Researcher: The target is 30S ribosomal protein S16 from Bacteria candidate phyla: MLTIRFQPVGRKHSKMYRVVVAEKTRSVSKKVKENLGWYNPHTKESKLNEDRIKFFVENNVEISESAFSLFKKQGLVK

The starting antibody Fv, numbered sequentially along each chain, is: VH: QVQLVQSGGGVVQPGRSLKLSCLASGYTFTNYNMNWVKQRPGRGLEWIGRINPDSGSTHYNQDFKDRFTISRDKSKNTLYLQMNSLRPEDTAVYYCARSEPISFDDWGQGTLVTVSS VL: DIQMTQSPSTLSASVGDRVTITCKASENIDDFLSWYQQKPGKAPKLLIYGASILETGVPSRFSGSGSGTDFTLTISSLQPDDFATYYCGQSEDDPRTFGQGTKVEVK

This is the structural model for those sequences.
Amino acid sequence: MLTIRFQPVGRKHSKMYRVVVAEKTRSVSKKVKENLGWYNPHTKESKLNEDRIKFFVENNVEISESAFSLFKKQGLVK
Amino acid sequence: QVQLVQSGGGVVQPGRSLKLSCLASGYTFTNYNMNWVKQRPGRGLEWIGRINPDSGSTHYNQDFKDRFTISRDKSKNTLYLQMNSLRPEDTAVYYCARSEPISFDDWGQGTLVTVSS
Amino acid sequence: DIQMTQSPSTLSASVGDRVTITCKASENIDDFLSWYQQKPGKAPKLLIYGASILETGVPSRFSGSGSGTDFTLTISSLQPDDFATYYCGQSEDDPRTFGQGTKVEVK
């Protein structure tokens, strides 16, 4: 079962996230199916592949709370 | 099409102030942080700071923090750089740039500021 | 602050040459590195982001590699349009910092 979630990257005290599609039981650092973008919570900057995110949303892929909140702010979900 | 159009440069005397403008179009202004970048003649690029245009929150390179202020006008889609107590070493081209988490993806054409007695 | 060091500072090359520019970060920046091209009198132009991802509209002769602290920009076959100054820039931490630049000029 696929899920969309944040993959933490960068420094311990200044982490950025990749937004990824992965198997629910997989490590976030391994077996990523697709990179959907990046999010920096410190700067609030994001770069998201909107077409691919819309595809997964339309196919009812599970989305973590953190990713859903970001997508809502960007108008990609309700 | 993203466009960043800059204005407000010129020649000024040391100790004076100058305010630069950067007009954004072709995207939702409040969705992207905006930045100022300095380039002295024959030298590299120096990041001055950024602003979140939605909240107005700013972050500065400490080398510029006390004399330079970044602001914006959301209704005009315009970014500003207020430069005070100008010195000869402030002579440079100043760029506005839109940022994403890992890049500066669009840049203005640059504004030349010359500080000379 | 994360220091970015480019090598070489100046590179003389001919059309058709394979050109390699390196960038070293003073600390681990994962893949949070971008490459920019700047021609005289023009703004920097984003070429590569995420260390290796080509920006839309950038010719495929440009490629980027590396992660952590060591990064490389390669031009597989230099074209006349490629004589310019190249900068790397890191986005891992504030202040954002750039390499000092590499000028690629006609041999």
């Amino acid at each position: 079962m696929l899920t969309i979630r944040f993959q933490p990257v960068g420094r311990k005290h200044s982490k950025m996230y990749r937004v990824v599609v992965a198997e629910k039981t997989r490590s976030v650092s391994k077996k990523v199916k697709e990179n959907l973008g990046w999010y920096n919570p410190h700067t609030k900057e994001s770069k998201l592949n909107e077409d691919r995110i819309k595809f997964f949303v339309e196919n009812n892929v599970e989305i973590s709370e953190s990713a859903f909140s970001l997508f809502k702010k960007q108008g990609l979900v309700k | 099409q993203v466009q960043l159009v800059q204005s407000g440069g010129g020649v000024v005397q040391p100790g004076r102030s100058l305010k630069l403008s950067c007009l954004a179009s072709g995207y939702t202004f409040t969705n992207y942080n905006m930045n100022w970048v300095k380039q002295r003649p024959g030298r590299g690029l120096e990041w001055i700071g950024r602003i979140n245009p939605d909240s107005g929150s700013t972050h500065y390179n400490q080398d510029f923090k006390d004399r330079f202020t970044i602001s914006r006008d959301k209704s005009k889609n315009t970014l500003y750089l207020q430069m005070n107590s100008l010195r000869p070493e402030d002579t440079a081209v100043y760029y506005c740039a839109r940022s994403e988490p890992i890049s500066f993806d669009d840049w203005g054409q640059g504004t030349l500021v010359t500080v000379s007695s | 602050d994360i220091q970015m060091t480019q090598s070489p500072s100046t590179l003389s090359a001919s059309v058709g040459d394979r050109v390699t520019i390196t960038c070293k970060a003073s600390e681990n920046i994962d893949d949070f590195l971008s490459w920019y091209q700047q021609k005289p009198g023009k703004a920097p132009k984003l070429l590569i982001y995420g260390a290796s991802i080509l920006e839309t509209g950038v010719p495929s002769r440009f490629s980027g590699s590396g992660s952590g602290t060591d990064f490389t920009l390669t031009i597989s076959s230099l074209q006349p349009d490629d004589f310019a100054t190249y900068y790397c820039g890191q986005s891992e931490d504030d202040p954002r910092t750039f390499g000092q630049g590499t000028k690629v000029e006609v041999k």

Modeller: None of these binders has been made or tested; all structures and binding effects are predictions.

Researcher: Tell me whether heavy-chain Ser99 to Gly, with light-chain Asp30 to Ile, Phe32 to Leu and Glu92 to Gly, affects binding.

Modeller: It seems to: predicted binding weakens, so the starting design remains the reference. There, heavy-chain Ser99 hydrogen-bonds to target Glu45, while light-chain Asp30, Phe32 and Glu92 engage target Val9 through Arg11, plus Met16. The variant has no reliable pose, but losing three polar side chains may contribute.

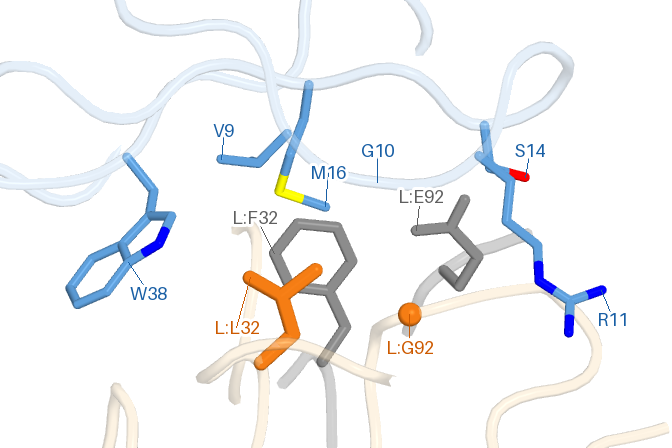
Light-chain Phe32 to Leu and Glu92 to Gly, with old side chains gray, new ones orange, and target residues including Arg11 and Met16 blue. Each close-up shows one of several predicted models, with close polar atoms joined by dashes; the text counts only contacts that most of the models share.

Researcher: How does binding shift, if at all, with heavy-chain Pro101 to Leu?

Modeller: It shifts sharply downward in the prediction. This CDR-H3 proline nestles against target Trp38, Glu45, Ser46 and Lys47. Leucine's placement is uncertain; proline's compact, rigid ring probably shapes the loop to fit.

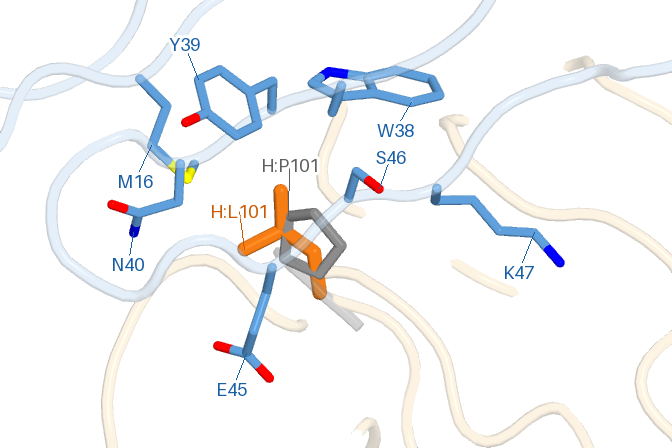
Heavy-chain Pro101 to Leu, with target Trp38, Glu45, Ser46 and Lys47.

Researcher: Would heavy-chain Arg50 to Asn hurt binding?

Modeller: Yes, it's predicted to hurt badly. This CDR-H2 arginine rests against target Thr43. Asparagine may be too short to reach, though no dependable pose shows this.

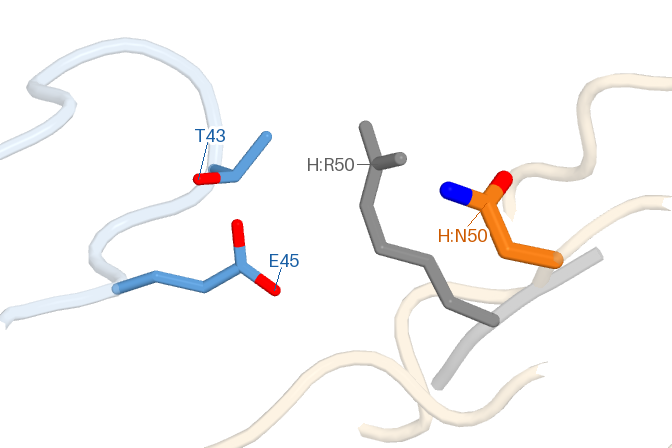
Heavy-chain Arg50 to Asn, with target Thr43 and Glu45.

Researcher: What's the effect of heavy-chain Arg50 to Gln?

Modeller: Negative, and strongly so, as modelled. Glutamine is longer than asparagine, yet the pose is again unresolved. Arginine's full reach or its charged tip may matter beside target Thr43.

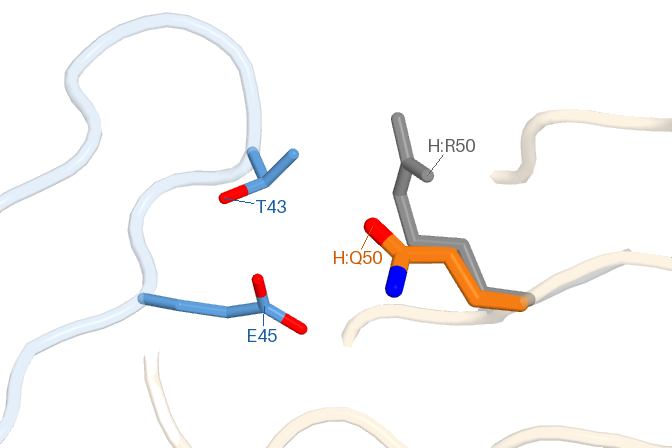
Heavy-chain Arg50 to Gln, overlaid on the reference pose, with target Thr43 and Glu45.

Researcher: Does heavy-chain Ile102 to Phe, with light-chain Asp31 to Trp, Glu92 to Asp and Asp93 to His, affect binding?

Modeller: It seems to: predicted binding weakens greatly. In the reference, heavy-chain Ile102 meets target Trp38, and light-chain Asp31 and Glu92 form salt bridges with target Arg18 and Arg11. The new contacts are unclear, but added bulk and reduced negative charge are plausible causes.

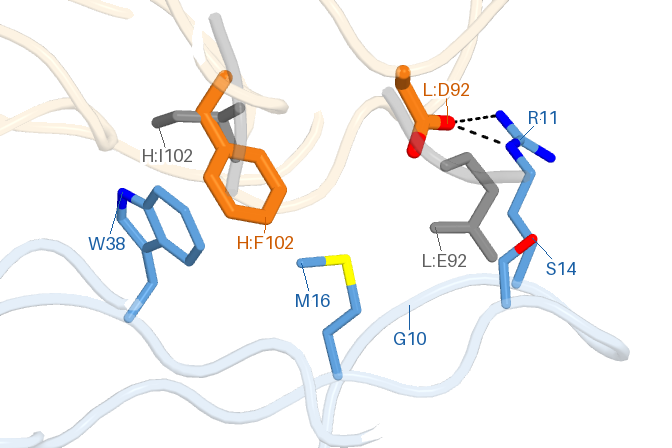
Heavy-chain Ile102 to Phe and light-chain Glu92 to Asp, with target Arg11 and Trp38.

Researcher: How does binding shift with heavy-chain Glu100 to Asp and light-chain Glu92 to Ala?

Modeller: It's predicted to shift upward, making this the reference. The shorter heavy-chain Asp100 keeps the salt bridge to target Lys47, which heavy-chain Ile102 now also contacts. Light-chain Ala92 gives up the salt bridge and backbone hydrogen bond to target Arg11. A closer fit around that lysine may outweigh the loss, but neither substitution can be credited alone.

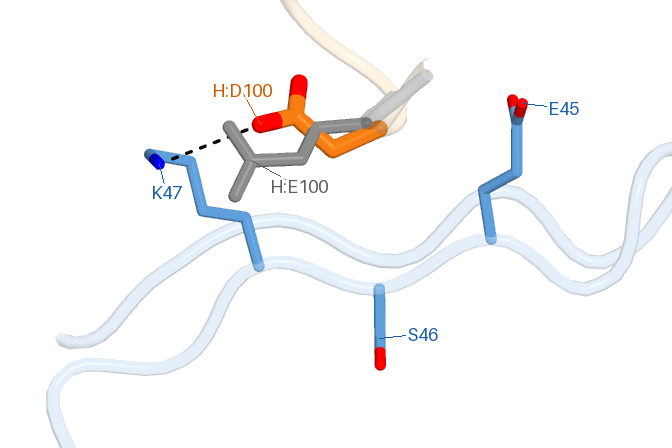
Heavy-chain Glu100 to Asp, with target Glu45, Ser46 and Lys47.

Researcher: Would heavy-chain Arg50 to Lys, Asp100 to Glu and Pro101 to Phe, with light-chain Tyr49 to Ser, hurt?

Modeller: Yes, it's predicted to hurt severely. Heavy-chain Pro101 and light-chain Tyr49, a framework residue, both lie against target Trp38 and Lys47. Enlarging one and shrinking the other may spoil that fit, although the variant cannot be placed reliably.

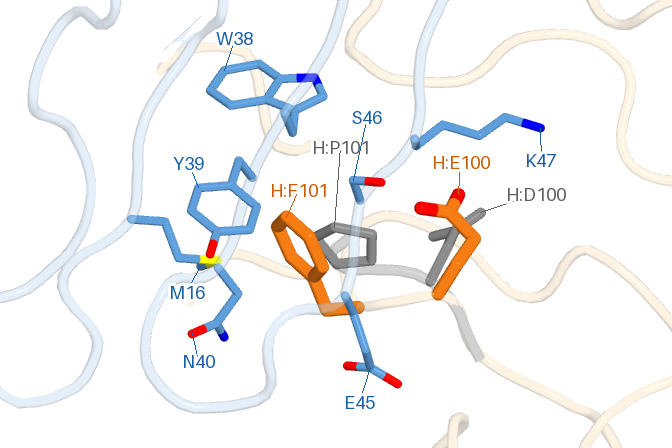
Heavy-chain Pro101 to Phe and Asp100 to Glu, with target Trp38 and Lys47.

Researcher: What's the effect of light-chain Phe32 to Tyr and Tyr49 to Phe?

Modeller: Negative, with a large predicted loss. One substitution adds a hydroxyl beside the target's hydrophobic Val9, Met16 and Trp38; the other removes one near its Trp38 and Lys47. Burying a hydroxyl can be costly, but without a settled pose the cause stays open.

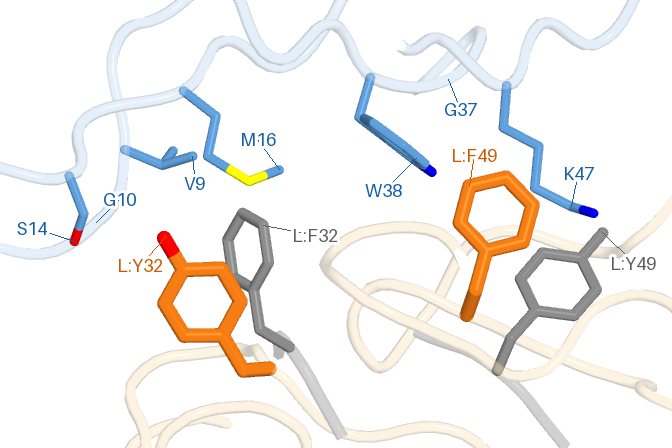
Light-chain Phe32 to Tyr and Tyr49 to Phe, with target Met16, Trp38 and Lys47.

Researcher: Tell me whether heavy-chain Pro101 to Gly and Ile102 to Tyr, with light-chain Phe32 to Thr and Leu54 to Arg, affect binding.

Modeller: They seem to: modelled binding weakens drastically, leaving no clear pose. Light-chain Leu54 has no consistent contact, but the other three original residues surround target Trp38. Changing their rigidity, size and polarity together probably disrupts that cluster.

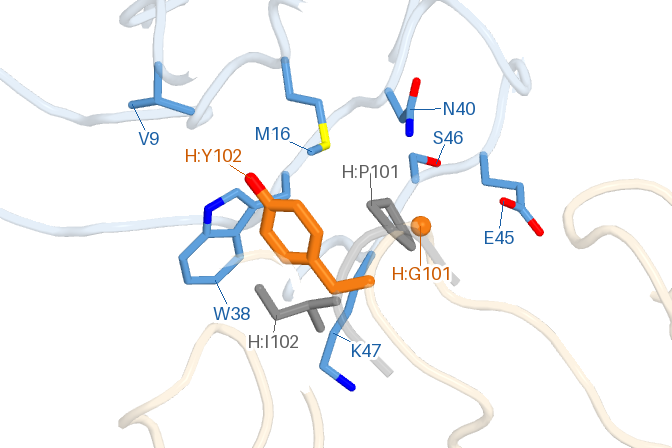
Heavy-chain Pro101 to Gly and Ile102 to Tyr, with target Trp38 and Lys47.

Researcher: How does binding shift with heavy-chain Asn31 to Lys, Asp100 to Glu and Ile102 to Leu, plus light-chain Ala92 to Glu?

Modeller: It shifts downward in the prediction. Heavy-chain Lys31 gains a hydrogen bond to the backbone of target Gln74, and heavy-chain Leu102 trades target Lys47 for Met16. Light-chain Glu92 regains its salt bridge to target Arg11, but light-chain Asp93 loses its own, and light-chain Phe32 leaves target Trp38. The gains apparently fail to cover the losses.

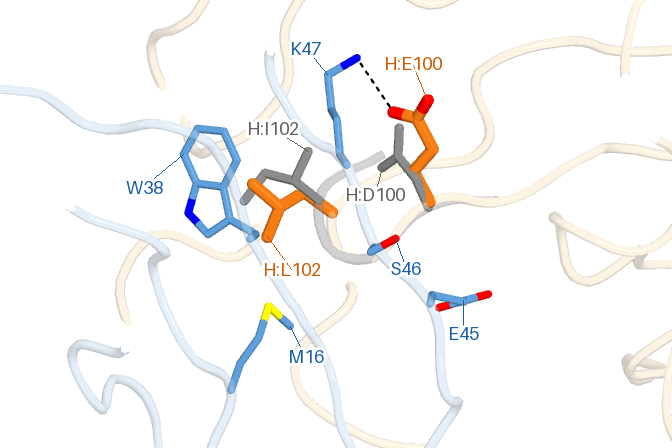
Heavy-chain Asp100 to Glu and Ile102 to Leu, with target Met16, Trp38 and Lys47.

Researcher: Would light-chain Ile53 to Leu hurt?

Modeller: No, no real effect is expected, so the reference stays. Both similarly sized hydrophobic side chains reach target Trp38 from CDR-L2.

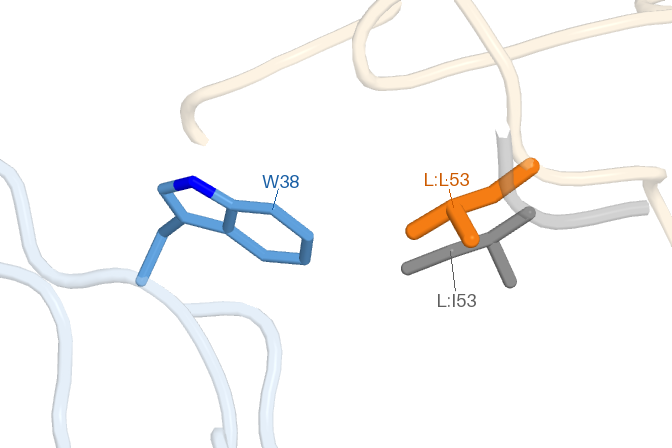
Light-chain Ile53 to Leu, with target Trp38.

Researcher: What's the effect of heavy-chain Asp100 to Leu with light-chain Gly50 to Trp?

Modeller: Strongly negative, by prediction. Leucine cannot keep the salt bridge to target Lys47, and tryptophan adds considerable bulk where glycine just brushes target Trp38. With the pose undetermined, either could be responsible.

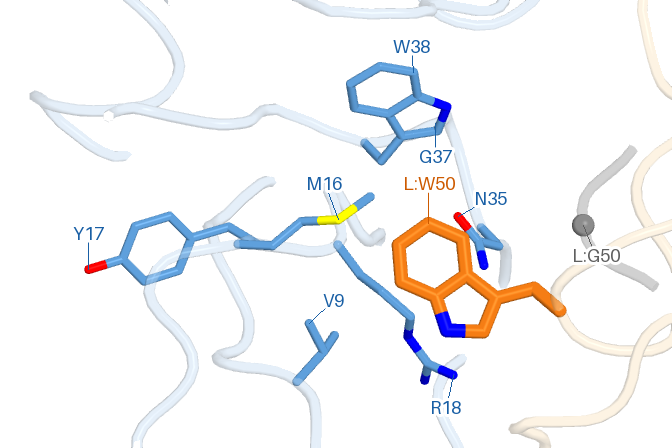
Light-chain Gly50 to Trp, with target Met16, Arg18 and Trp38.

Researcher: Tell me whether light-chain Phe32 to Ile affects binding.

Modeller: It seems to: predicted binding improves greatly, and this becomes the reference. The CDR-L1 isoleucine keeps contact with target Val9 and Met16 but drops Trp38. Those contacts alone don't explain the gain; perhaps a compact, branched hydrophobe fits better than a ring. Leucine and threonine appear here only alongside other substitutions, so their own effects are unknown.

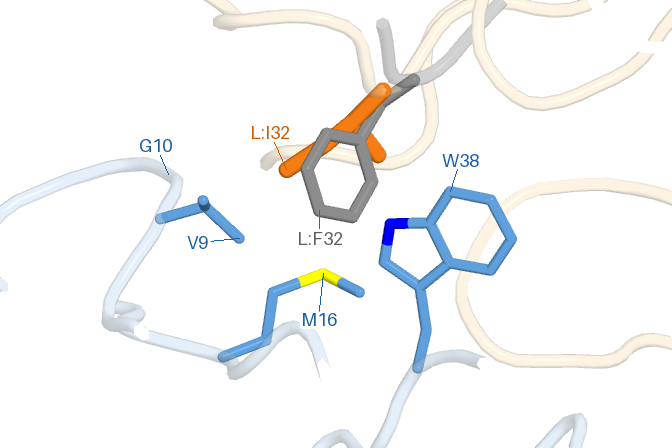
Light-chain Phe32 to Ile, with target Val9, Met16 and Trp38.

Researcher: How does binding shift with heavy-chain Arg50 to Ser and Asp100 to Glu, plus light-chain Asn28 to Ser and Asp31 to Leu?

Modeller: It shifts far downward, as computed. Heavy-chain Glu100 still pairs with target Lys47, but heavy-chain Ser50 misses target Thr43, and light-chain Leu31 forfeits the salt bridge to target Arg18. Heavy-chain Asn33 also loses its hydrogen bond to target Glu45, suggesting damage on both sides of the interface.

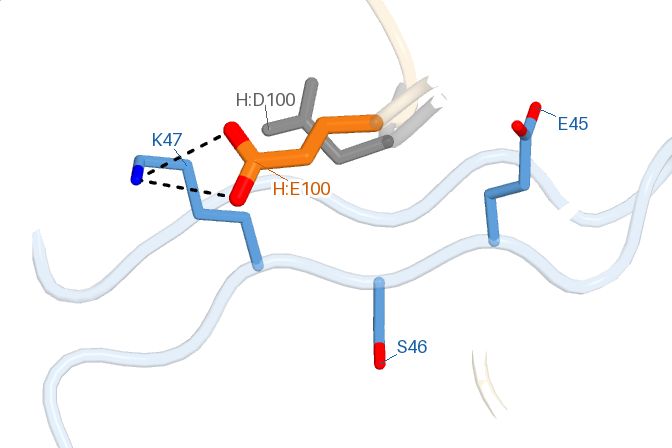
Heavy-chain Asp100 to Glu, with target Glu45, Ser46 and Lys47.

Researcher: Would heavy-chain Asp54 to Glu with light-chain Ala92 to Leu hurt?

Modeller: No, predicted binding is about the same, and neither is kept. Heavy-chain position 54 has no lasting contact either way. Light-chain Leu92 meets target Gly10, while light-chain Asp30 swaps its hydrogen bond there for a salt bridge to target Arg18, possibly an even trade.

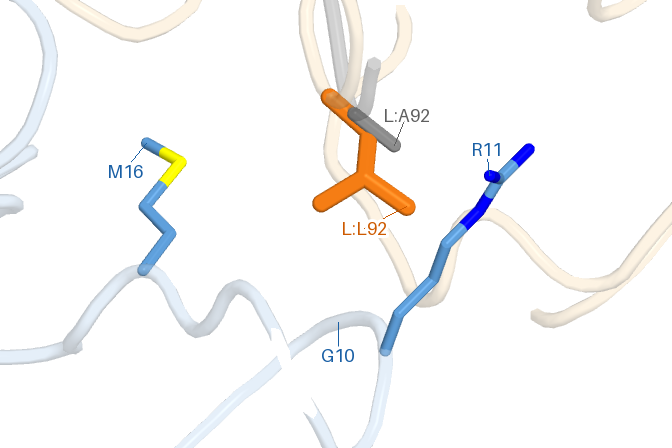
Light-chain Ala92 to Leu, with target Gly10, Arg11 and Met16.

Researcher: What's the effect of heavy-chain Ile102 to Ser with light-chain Asp30 to Glu, Tyr49 to Lys and Gly50 to Arg?

Modeller: Negative, with a steep predicted drop and no trustworthy pose. Replacing the isoleucine and tyrosine removes hydrophobic surface from around target Trp38, and the new positive charges may repel target Arg18 and Lys47.

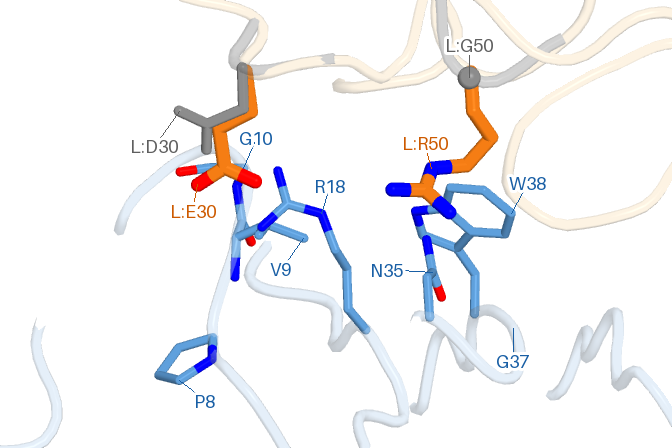
Light-chain Asp30 to Glu and Gly50 to Arg, overlaid on the reference pose, with target Gly10, Arg18 and Trp38.

Researcher: Do light-chain Asn28 to Ser, Asp31 to Glu, Asp94 to Val and Pro95 to Asp affect binding?

Modeller: They seem to: predicted binding improves, and all four enter the reference. Light-chain Glu31 keeps the salt bridge to target Arg18 and adds a hydrogen bond to target Trp38. Light-chain Ser28 and Val94 only graze the target, and light-chain Asp95 has no stable contact. Some packing on target Val9, Trp38 and Lys47 is lost. Glutamate's extra reach may explain the gain, but it isn't isolated.

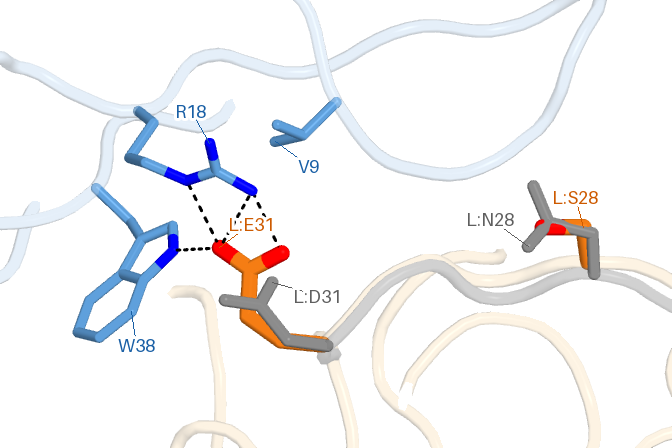
Light-chain Asp31 to Glu and Asn28 to Ser, with target Val9, Arg18 and Trp38.

Researcher: How does binding shift with heavy-chain Ser99 to Ala and light-chain Glu31 to Lys?

Modeller: It's predicted to shift steeply downward. Alanine lacks the hydroxyl that bonds to target Glu45, while lysine loses both links to target Arg18 and Trp38 and may be repelled by that arginine. Light-chain Asp30 also loses its hydrogen bond to target Gly10.

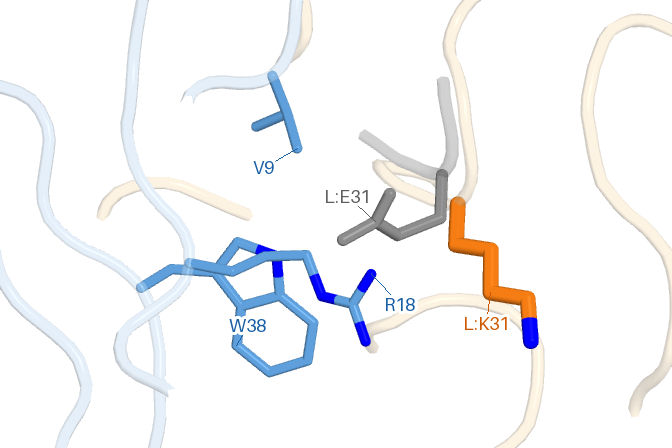
Light-chain Glu31 to Lys, with target Val9, Arg18 and Trp38.

Researcher: Which design is best overall?

Modeller: The one carrying heavy-chain Asp100 and light-chain Ser28, Glu31, Ile32, Ala92, Val94 and Asp95, predicted to bind far better than the start: VH: QVQLVQSGGGVVQPGRSLKLSCLASGYTFTNYNMNWVKQRPGRGLEWIGRINPDSGSTHYNQDFKDRFTISRDKSKNTLYLQMNSLRPEDTAVYYCARSDPISFDDWGQGTLVTVSS VL: DIQMTQSPSTLSASVGDRVTITCKASESIDEILSWYQQKPGKAPKLLIYGASILETGVPSRFSGSGSGTDFTLTISSLQPDDFATYYCGQSADVDRTFGQGTKVEVK

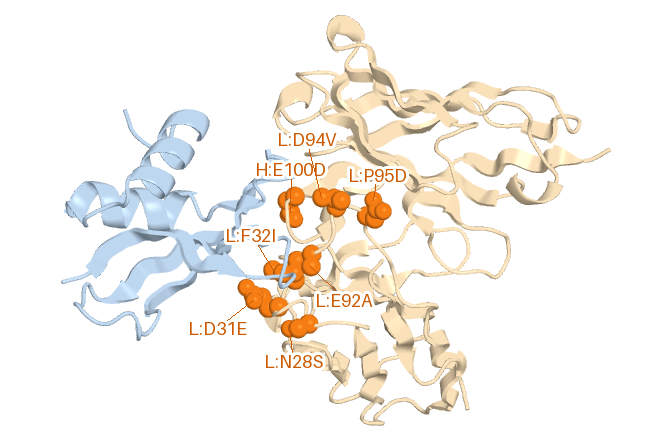
The final complex, with the target pale blue, the binder pale orange and changed side chains as orange spheres.

Researcher: What does this target want from a binder?

Modeller: The predictions favor a snug hydrophobic centre: heavy-chain Pro101 and Ile102 and light-chain Tyr49 around target Trp38, and light-chain Ile32 against target Met16. Around it, they favor acids facing the target's basic residues: heavy-chain Asp100 for Lys47, light-chain Glu31 for Arg18, and light-chain Glu27 and Asp93 for Arg11. Light-chain Asp30 hydrogen-bonds to the backbone of target Gly10. Target Glu45 takes hydrogen bonds from heavy-chain Asn33 and Ser99 and a salt bridge from light-chain Arg96, while the long heavy-chain Arg50 reaches target Thr43.

They most directly disfavor replacing heavy-chain Arg50 or Pro101. Combined substitutions also suggest avoiding bulk at light-chain position 50, loss of the acids at heavy-chain 100 and light-chain 31, and positive charge facing target Arg18 or Lys47.